Side-chain changes in a minibinder against a DUF433 protein

The target was a bacterial DUF433 domain-containing protein, with this sequence: MKSLDDHIEITSGICSGKPRIAGRRITVAHIAIWHERMGKCADEIAAEYDLTLADVYAALAYYFDHREEIDQSIQESEEFVKAFRQQTFSKLAEKLQEKRGN

The starting design, a minibinder of 93 residues, had this sequence: SVEDFKKALLAALKEIKEALEKGESKEVVLSRLENAKKVIEDHSKIEADLEVIKIFIKESLQHVEEMEKELKEGDAKLVLVFVKSMVDFLENN

Predicted complex (target, then binder):
């Protein structure tokens, strides 16, 4: 008999210890973004990523129980990549322009 | 995840930085650049990825390829500046 707790795993060293679908590298954050931000319904997510509906609904339940923590982690990742693009791209482009002169 | 890729990328970039700082041969530094490209390419095969992670991977590969080009043109000092900047960013963010 499979409980709701069996759908979600947290493992050090896998997906940086983020909560994920058991046996998969799909995190709760993935499902939260696809469902809550992109508007995909649970059936669509299940079909696209070969998950059961139980997997998807367990992940959404987990997300809403830990929403503040997961949303903050998502935002931090987005801000990190945005800063990476700005800081590294701008610096590299500037140095290449100086190297090539006019 | 972003964190998993960040850690792998940082480790690979540090090897490039250290080789340059030690004055290792161009061949050794190119080998480290090839290792970094392999790390980045392996992470691009993640089963399901958020768009933000795909952007991070793609731009990281572009940066490593540009460093490889600059090293082949003989500008190891410029490559060291770029790799130091990336390492500093990754360590502080």
């Amino acid at each position: 008999m499979k409980s709701l707790d069996d759908h979600i795993e947290i493992t050090s060293g896998i997906c940086s210890g983020k909560p994920r679908i058991a046996g998969r590298r799909i995190t709760v954050a993935h499902i939260a973004i696809w469902h809550e931000r992109m508007g995909k319904c649970a059936d669509e997510i299940a079909a696209e990523y070969d998950l059961t509906l139980a997997d998807v609904y367990a992940a959404l339940a987990y997300y809403f129980d830990h929403r503040e923590e997961i949303d903050q982690s998502i935002q931090e990742s987005e801000e990190f990549v945005k800063a990476f693009r700005q800081q590294t791209f701008s610096k590299l482009a500037e140095k290449l322009q100086e190297k090539r002169g006019n | 995840s972003v964190e998993d890729f960040k850690k792998a990328l940082l480790a690979a970039l540090k090897e490039i930085k250290e080789a340059l700082e030690k004055g290792e041969s161009k061949e050794v530094v190119l080998s480290r650049l090839e290792n970094a490209k392999k790390v980045i390419e392996d992470h691009s095969k993640i089963e399901a990825d958020l768009e933000v992670i795909k952007i991070f991977i793609k731009e990281s590969l572009q940066h490593v390829e540009e460093m490889e080009k600059e090293l082949k043109e003989g500008d190891a000092k410029l490559v060291l500046v770029f790799v130091k900047s990336m390492v500093d960013f990754l360590e502080n963010n």

Every gain, loss and neutral effect described here, like every structure, was estimated by computation rather than measured.

The first design changed the binder's glutamate 3 to serine, valine 52 to aspartate and aspartate 75 to glutamine, and the set was predicted to be neutral. Ser3 formed a hydrogen bond with the target's Ser16, against which the glutamate had rested. Val52 had lain against the target's Glu78 and Val81, whereas Asp52 kept Val81 and hydrogen-bonded to the target's Ser77. Loop position 75 had no lasting contact either way. The starting design remained the reference, meaning the best design so far, on which each new one was built and against which it was judged.

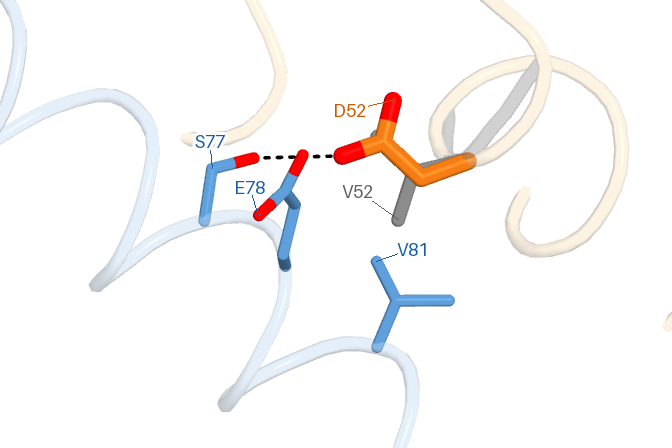
Valine 52 to aspartate, with the old side chain in gray, the new one in orange and the target's Ser77, Glu78 and Val81 in blue. In every panel, a dashed line is a polar contact in that particular model; the text counts only contacts that most of the models share.

Changing phenylalanine 56 to methionine, in the binder's third helix, was also predicted to be neutral. Both side chains sat against the target's Phe80, Val81 and Phe84, while the binder's His63 traded the target's Phe84 for Leu92. A flexible hydrophobic chain apparently covered this patch about as well as a ring did. Like every neutral change, it was not carried forward.

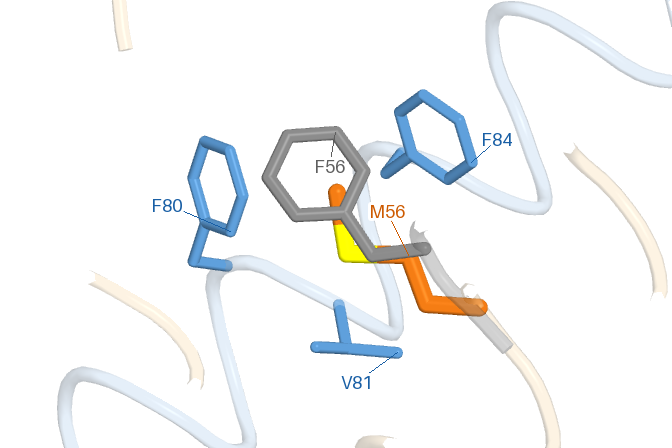
Phenylalanine 56 to methionine, beside the target's Phe80, Val81 and Phe84.

For histidine 63 to asparagine, farther along that helix, the predicted effect was negligible. The histidine had leaned on the target's Phe84 and Thr88 and hydrogen-bonded to the threonine. The smaller asparagine only brushed those residues and the target's Leu92, which suggested that the hydrogen bond contributed little in this setting.

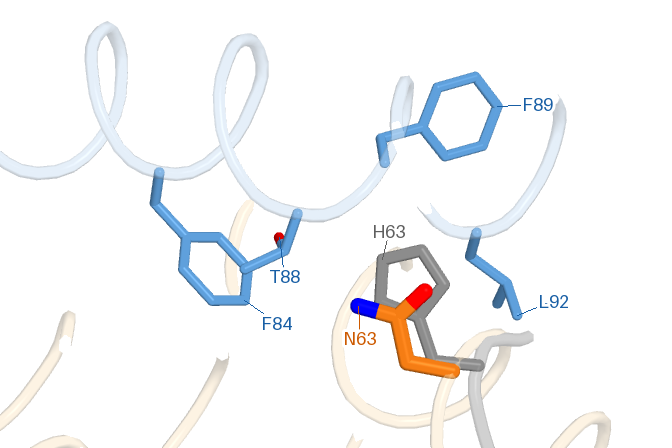
Histidine 63 to asparagine, with the target's Phe84, Thr88, Phe89 and Leu92.

In the binder's first helix, glutamate 3 to aspartate was predicted to be neutral. The shorter acid stayed against the target's Ser16 and added a hydrogen bond to it. Such a bond can simply replace one with water, which may be why it brought no clear gain.

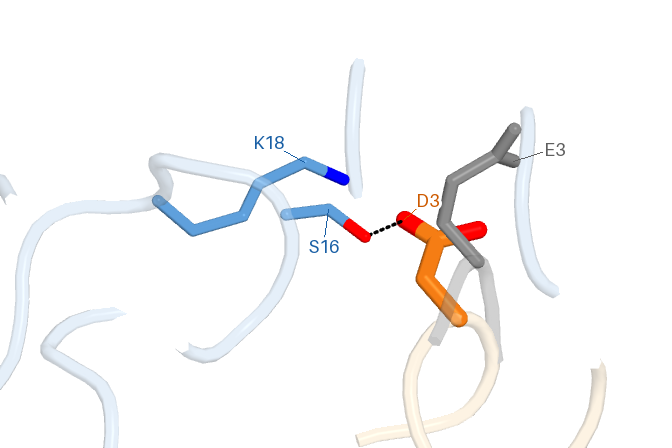
Glutamate 3 to aspartate, near the target's Ser16 and Lys18.

Glutamate 3 to leucine likewise had a neutral predicted effect. Leucine rested on the target's Ser16 as glutamate had, although the binder's neighboring Asp4 lost its salt bridge to the target's Arg25. Position 3 thus seemed to accept acidic, small polar and hydrophobic side chains alike.

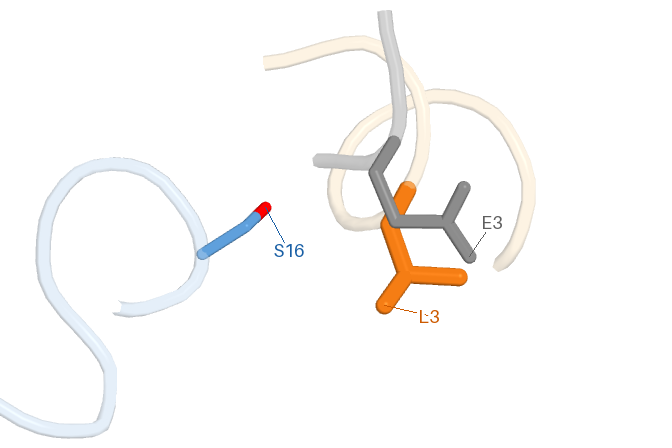
Glutamate 3 to leucine, next to the target's Ser16.

The next design combined glutamate 47 to aspartate, glutamate 70 to aspartate and asparagine 93 to methionine, and its predicted effect was negative. In the reference, Glu47 and Glu70 formed salt bridges with the target's Arg24 and Lys99, respectively, and the terminal Asn93 lay on the target's Phe80. The altered binder could not be placed reliably, so there were no new contacts to read. Shorter acids may have struggled to reach their partners, but the methionine could equally have been responsible.

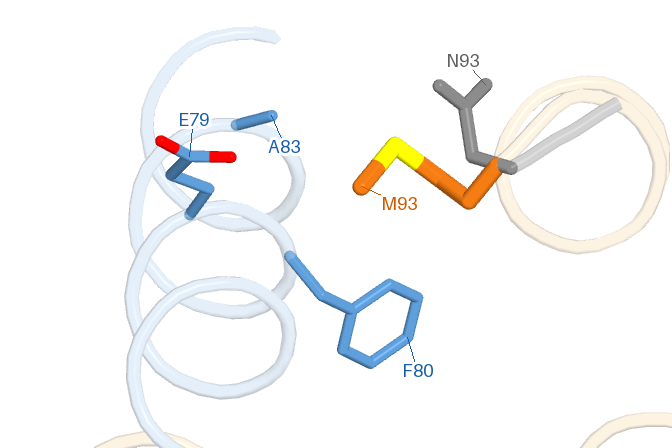
Asparagine 93 to methionine, with the target's Glu79, Phe80 and Ala83.

Together, aspartate 49 to methionine, serine 85 to aspartate and methionine 86 to leucine were predicted to be beneficial. Loop position 49 gave up a faint contact with the target's His30. In the fourth helix, Asp85 settled against the target's Lys91, which serine had only grazed, and Leu86 kept the methionine's contact with the target's Phe84 while also reaching Thr88. Elsewhere, the binder's Glu59 gained the target's Phe84, the binder's Phe89 gained the target's Thr88, and Asp4 lost its salt bridge to the target's Arg25. An acid beside a lysine and a snugger hydrophobic fit were both plausible reasons, though no change was tested alone. All three were carried forward in the new reference.

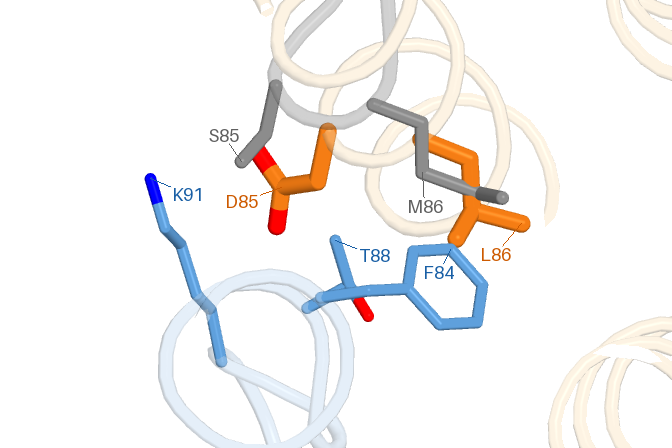
Methionine 86 to leucine and serine 85 to aspartate, with the target's Phe84, Thr88 and Lys91.

At the binder's amino terminus, serine 1 to histidine, aspartate 4 to threonine and lysine 6 to asparagine were jointly predicted to be deleterious. His1 lost the serine's hydrogen bond to the target's Ser16, and Thr4, like the aspartate in this reference, made only glancing contact with that target loop. Asn6 scarcely reached the target's Phe80, on which lysine had rested, and the binder's Val2 lost that ring too. Poorer coverage of Phe80 was one possible cause, but the three effects could not be separated.

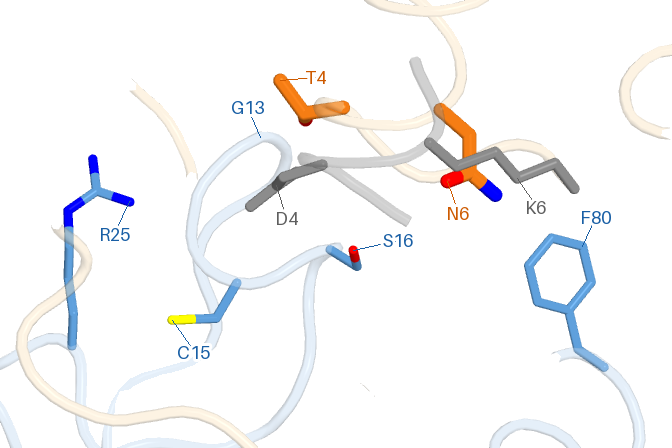
Aspartate 4 to threonine and lysine 6 to asparagine, with the target's Gly13, Cys15, Ser16, Arg25 and Phe80.

On its own, lysine 6 to leucine had a strongly negative predicted effect. Lysine had lain against the target's Phe80, and with leucine the complex had no trustworthy arrangement. Leucine might seem a natural partner for phenylalanine, but lysine offers a slender hydrocarbon stem with a charged tip, and that combination may have mattered here.

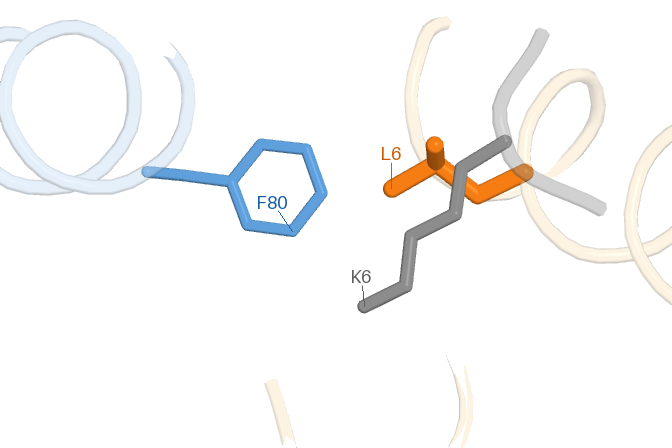
Lysine 6 to leucine, beside the target's Phe80.

Isoleucine 53 to glutamate, in the third helix, was predicted to be beneficial. The isoleucine had made no consistent contact with the target, whereas glutamate hydrogen-bonded to the target's His30. Farther off, the binder's Leu78 picked up the target's Lys95, and the binder's Phe89 let go of the target's Thr88. The likely advantage was that a hydrophobic side chain with no partner across the interface had become a polar one suited to histidine. This design became the reference.

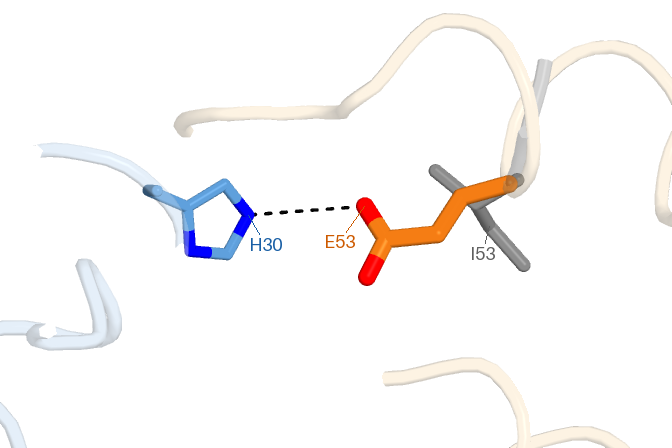
Isoleucine 53 to glutamate, with the target's His30.

When valine 2 to tyrosine, leucine 50 to glutamine and glutamate 66 to isoleucine came together, the predicted effect was negative. Val2 had fitted against the target's Ser77, Phe80 and Val81, but tyrosine retained only Phe80. Gln50 kept the target's Ile33 and lost His30, while Ile66 added the target's Leu92 to an existing contact with Leu96. The binder's Asp4 also lost its hold on the target's Cys15 and Ser16. A bulky ring at position 2 may have displaced the start of the helix, although this design did not isolate it.

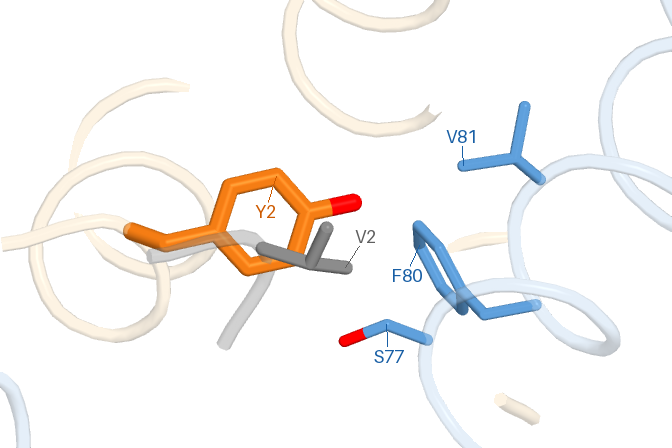
Valine 2 to tyrosine, with the target's Ser77, Phe80 and Val81.

Lysine 6 to tryptophan was predicted to be strongly deleterious. Tryptophan still met the target's Phe80, but the binder's Val2 lost the target's Ser77 and the binder's Leu90 lost the target's Phe84, while other contacts formed elsewhere. These modest shifts did not explain so large a drop. Taken with the leucine result, it suggested that position 6 needed lysine's charge or shape, and that hydrophobic contact was not enough.

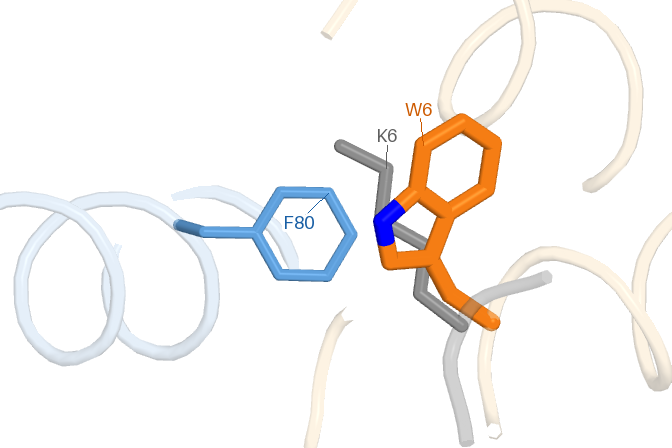
Lysine 6 to tryptophan, next to the target's Phe80.

For glutamate 59 to aspartate, the predicted effect was positive. In the middle of the third helix, aspartate preserved the contacts with the target's Phe84 and Arg85, including the salt bridge to the arginine, and added the target's Phe89. The binder's Gln62 reached that ring as well, and the binder's Glu66 and Phe89 gained the target's Leu92 and Thr88, respectively. The shorter acid may have let the helices sit closer while keeping the charges paired. Some contacts disappeared, including the hydrogen bond from Glu53 to the target's His30, so that bond seemed dispensable by this point. Asp59 joined the reference.

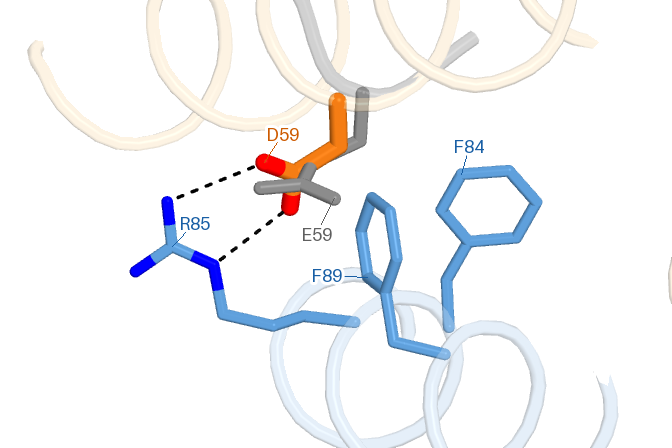
Glutamate 59 to aspartate, with the target's Phe84, Arg85 and Phe89.

One residue along, serine 60 to isoleucine had a large negative predicted effect. Serine had only skimmed the target's Phe84, and isoleucine made fuller contact with it. However, the binder's Leu90 lost that same ring, and Val2 and Ala48 lost the target's Ser77 and Tyr49, respectively, even as the binder's Asp4 and Ile55 gained contacts. The branched side chain probably crowded a space suited to a small one.

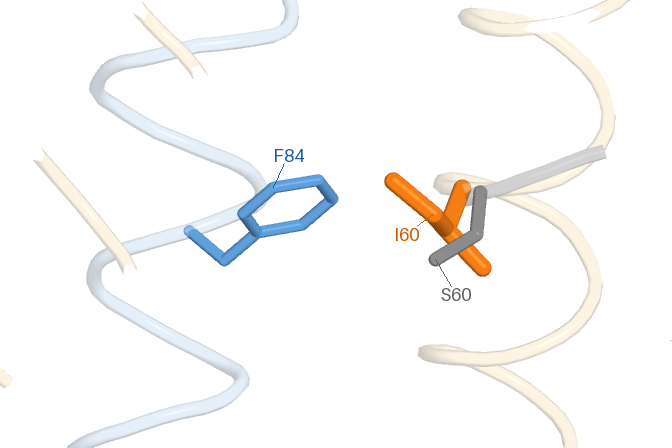
Serine 60 to isoleucine, beside the target's Phe84.

Valine 83 to alanine, in the fourth helix, was predicted to be neutral. Neither side chain engaged the target consistently, and the binder appeared to tolerate the smaller residue.

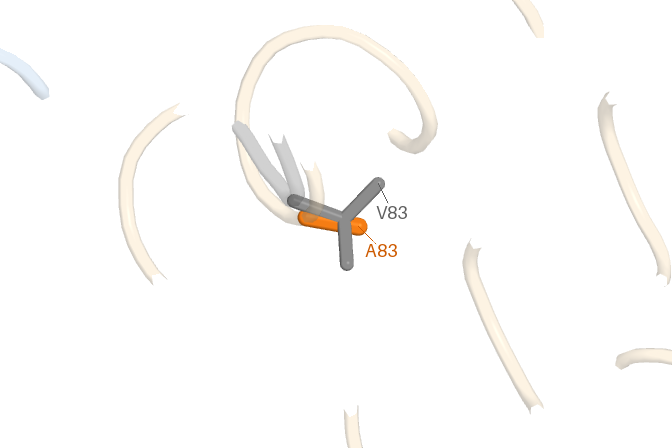
Valine 83 to alanine, with no target residue near enough to be drawn.

A design with leucine 50 to glycine, histidine 63 to leucine and glutamate 73 to lysine was predicted to be severely deleterious. Gly50 lost the target's Ile33 and hardly reached His30, and nearby Ala48 lost its backbone hydrogen bond to that histidine. Leu63 stayed against the target's Phe84, Phe89 and Leu92 but gave up Thr88. Lys73 abolished a salt bridge with the target's Lys99, putting a like charge in place of an opposite one. A looser loop and the charge reversal were both reasonable suspects, and Leu63 could not be excluded.

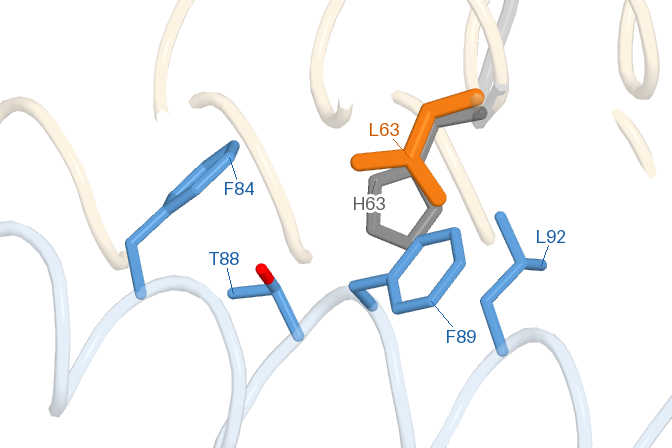
Histidine 63 to leucine, with the target's Phe84, Thr88, Phe89 and Leu92.

The predicted effect of aspartate 59 to phenylalanine was negative. The ring touched the same target residues, Phe84, Arg85 and Phe89, but could not form the salt bridge with the arginine. Despite the aromatic surroundings, this position appeared to favor a compact negative charge.

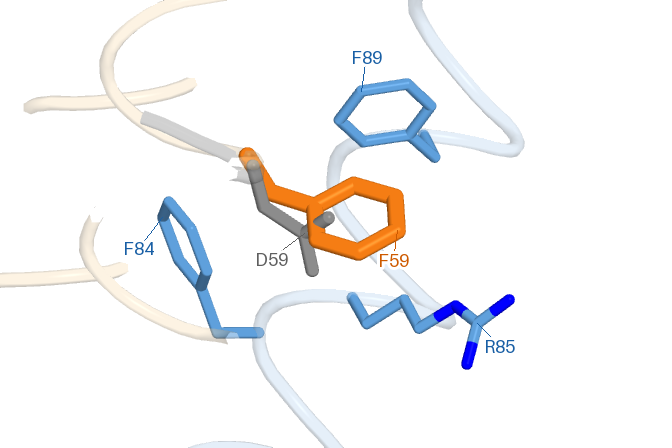
Aspartate 59 to phenylalanine, among the target's Phe84, Arg85 and Phe89.

Combining valine 2 to tryptophan, phenylalanine 56 to isoleucine and aspartate 59 to tryptophan was predicted to be highly deleterious. In the reference, these residues together covered the target's Phe80, Val81 and Phe84 and paired with its Arg85. No dependable placement emerged for the new binder. Added bulk and a missing acid would fit the earlier results at positions 2 and 59, but the cause remained unresolved.

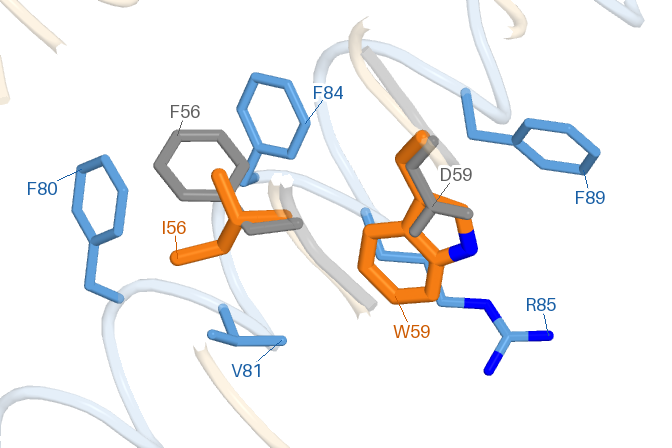
Aspartate 59 to tryptophan and phenylalanine 56 to isoleucine, with the target's Phe80, Val81, Phe84, Arg85 and Phe89.

Leucine 50 to asparagine was predicted to be neutral. Asparagine maintained the loop's contacts with the target's His30 and Ile33. The binder's Ala48 lost its hydrogen bond to the target's His30 and its contact with Tyr49, while Asp4 gained hydrogen bonds to the target's Cys15 and Ser16. Position 50 therefore did not seem to require a hydrophobic side chain.

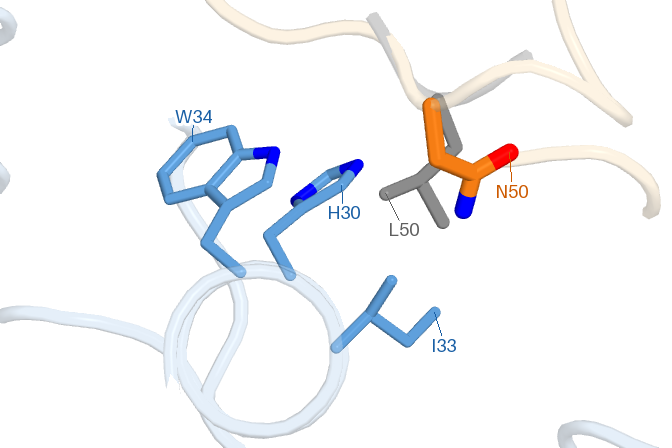
Leucine 50 to asparagine, with the target's His30, Ile33 and Trp34.

The best design overall carried aspartate 49 to methionine, isoleucine 53 to glutamate, glutamate 59 to aspartate, serine 85 to aspartate and methionine 86 to leucine. Relative to the start, their combined predicted effect was strongly positive, and the interface was modelled with confidence.

Its sequence was: SVEDFKKALLAALKEIKEALEKGESKEVVLSRLENAKKVIEDHSKIEAMLEVEKIFIKDSLQHVEEMEKELKEGDAKLVLVFVKDLVDFLENN

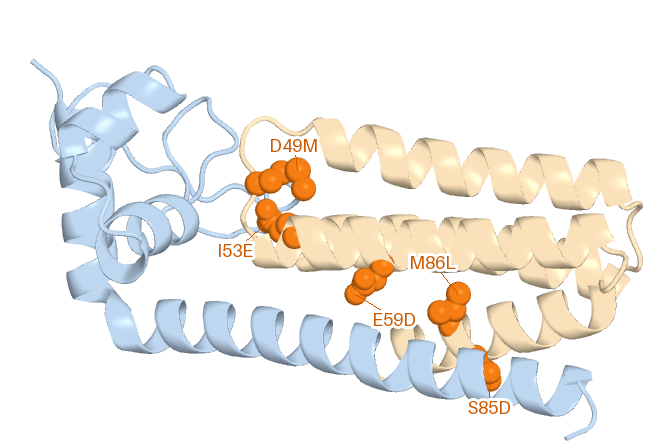
The whole final complex, with the target in pale blue, the binder in pale orange and the side chains that differ from the start as orange spheres.

In sum, the predictions favored a binder that covered the target's hydrophobic helical face, from Phe80 to Leu96, using its own Val2, Phe56, Phe82, Leu86 and Phe89, with methionine an acceptable substitute at 56. Around that core they favored acids facing the target's basic residues, most clearly a short aspartate at 59 for the target's Arg85. Glutamate was preferred to isoleucine at 53, near the target's His30. The binder's Glu47 met the target's Arg24, Asp85 met its Lys91, and Glu70 and Glu73 met its Lys99, although these positions, like 2 and 86, were only changed in groups.

The predictions also favored keeping lysine at binder position 6 and a small residue at 60, while leaving latitude at 3 and 83 and allowing asparagine at 50 or 63. They argued against leucine or tryptophan at 6, isoleucine at 60 and an aromatic ring at 59, and less certainly against a large ring at 2, glycine at 50 or a positive charge at 73. Even beside this target's phenylalanines, size and charge appeared to count for more in predicted binding than added hydrophobic bulk.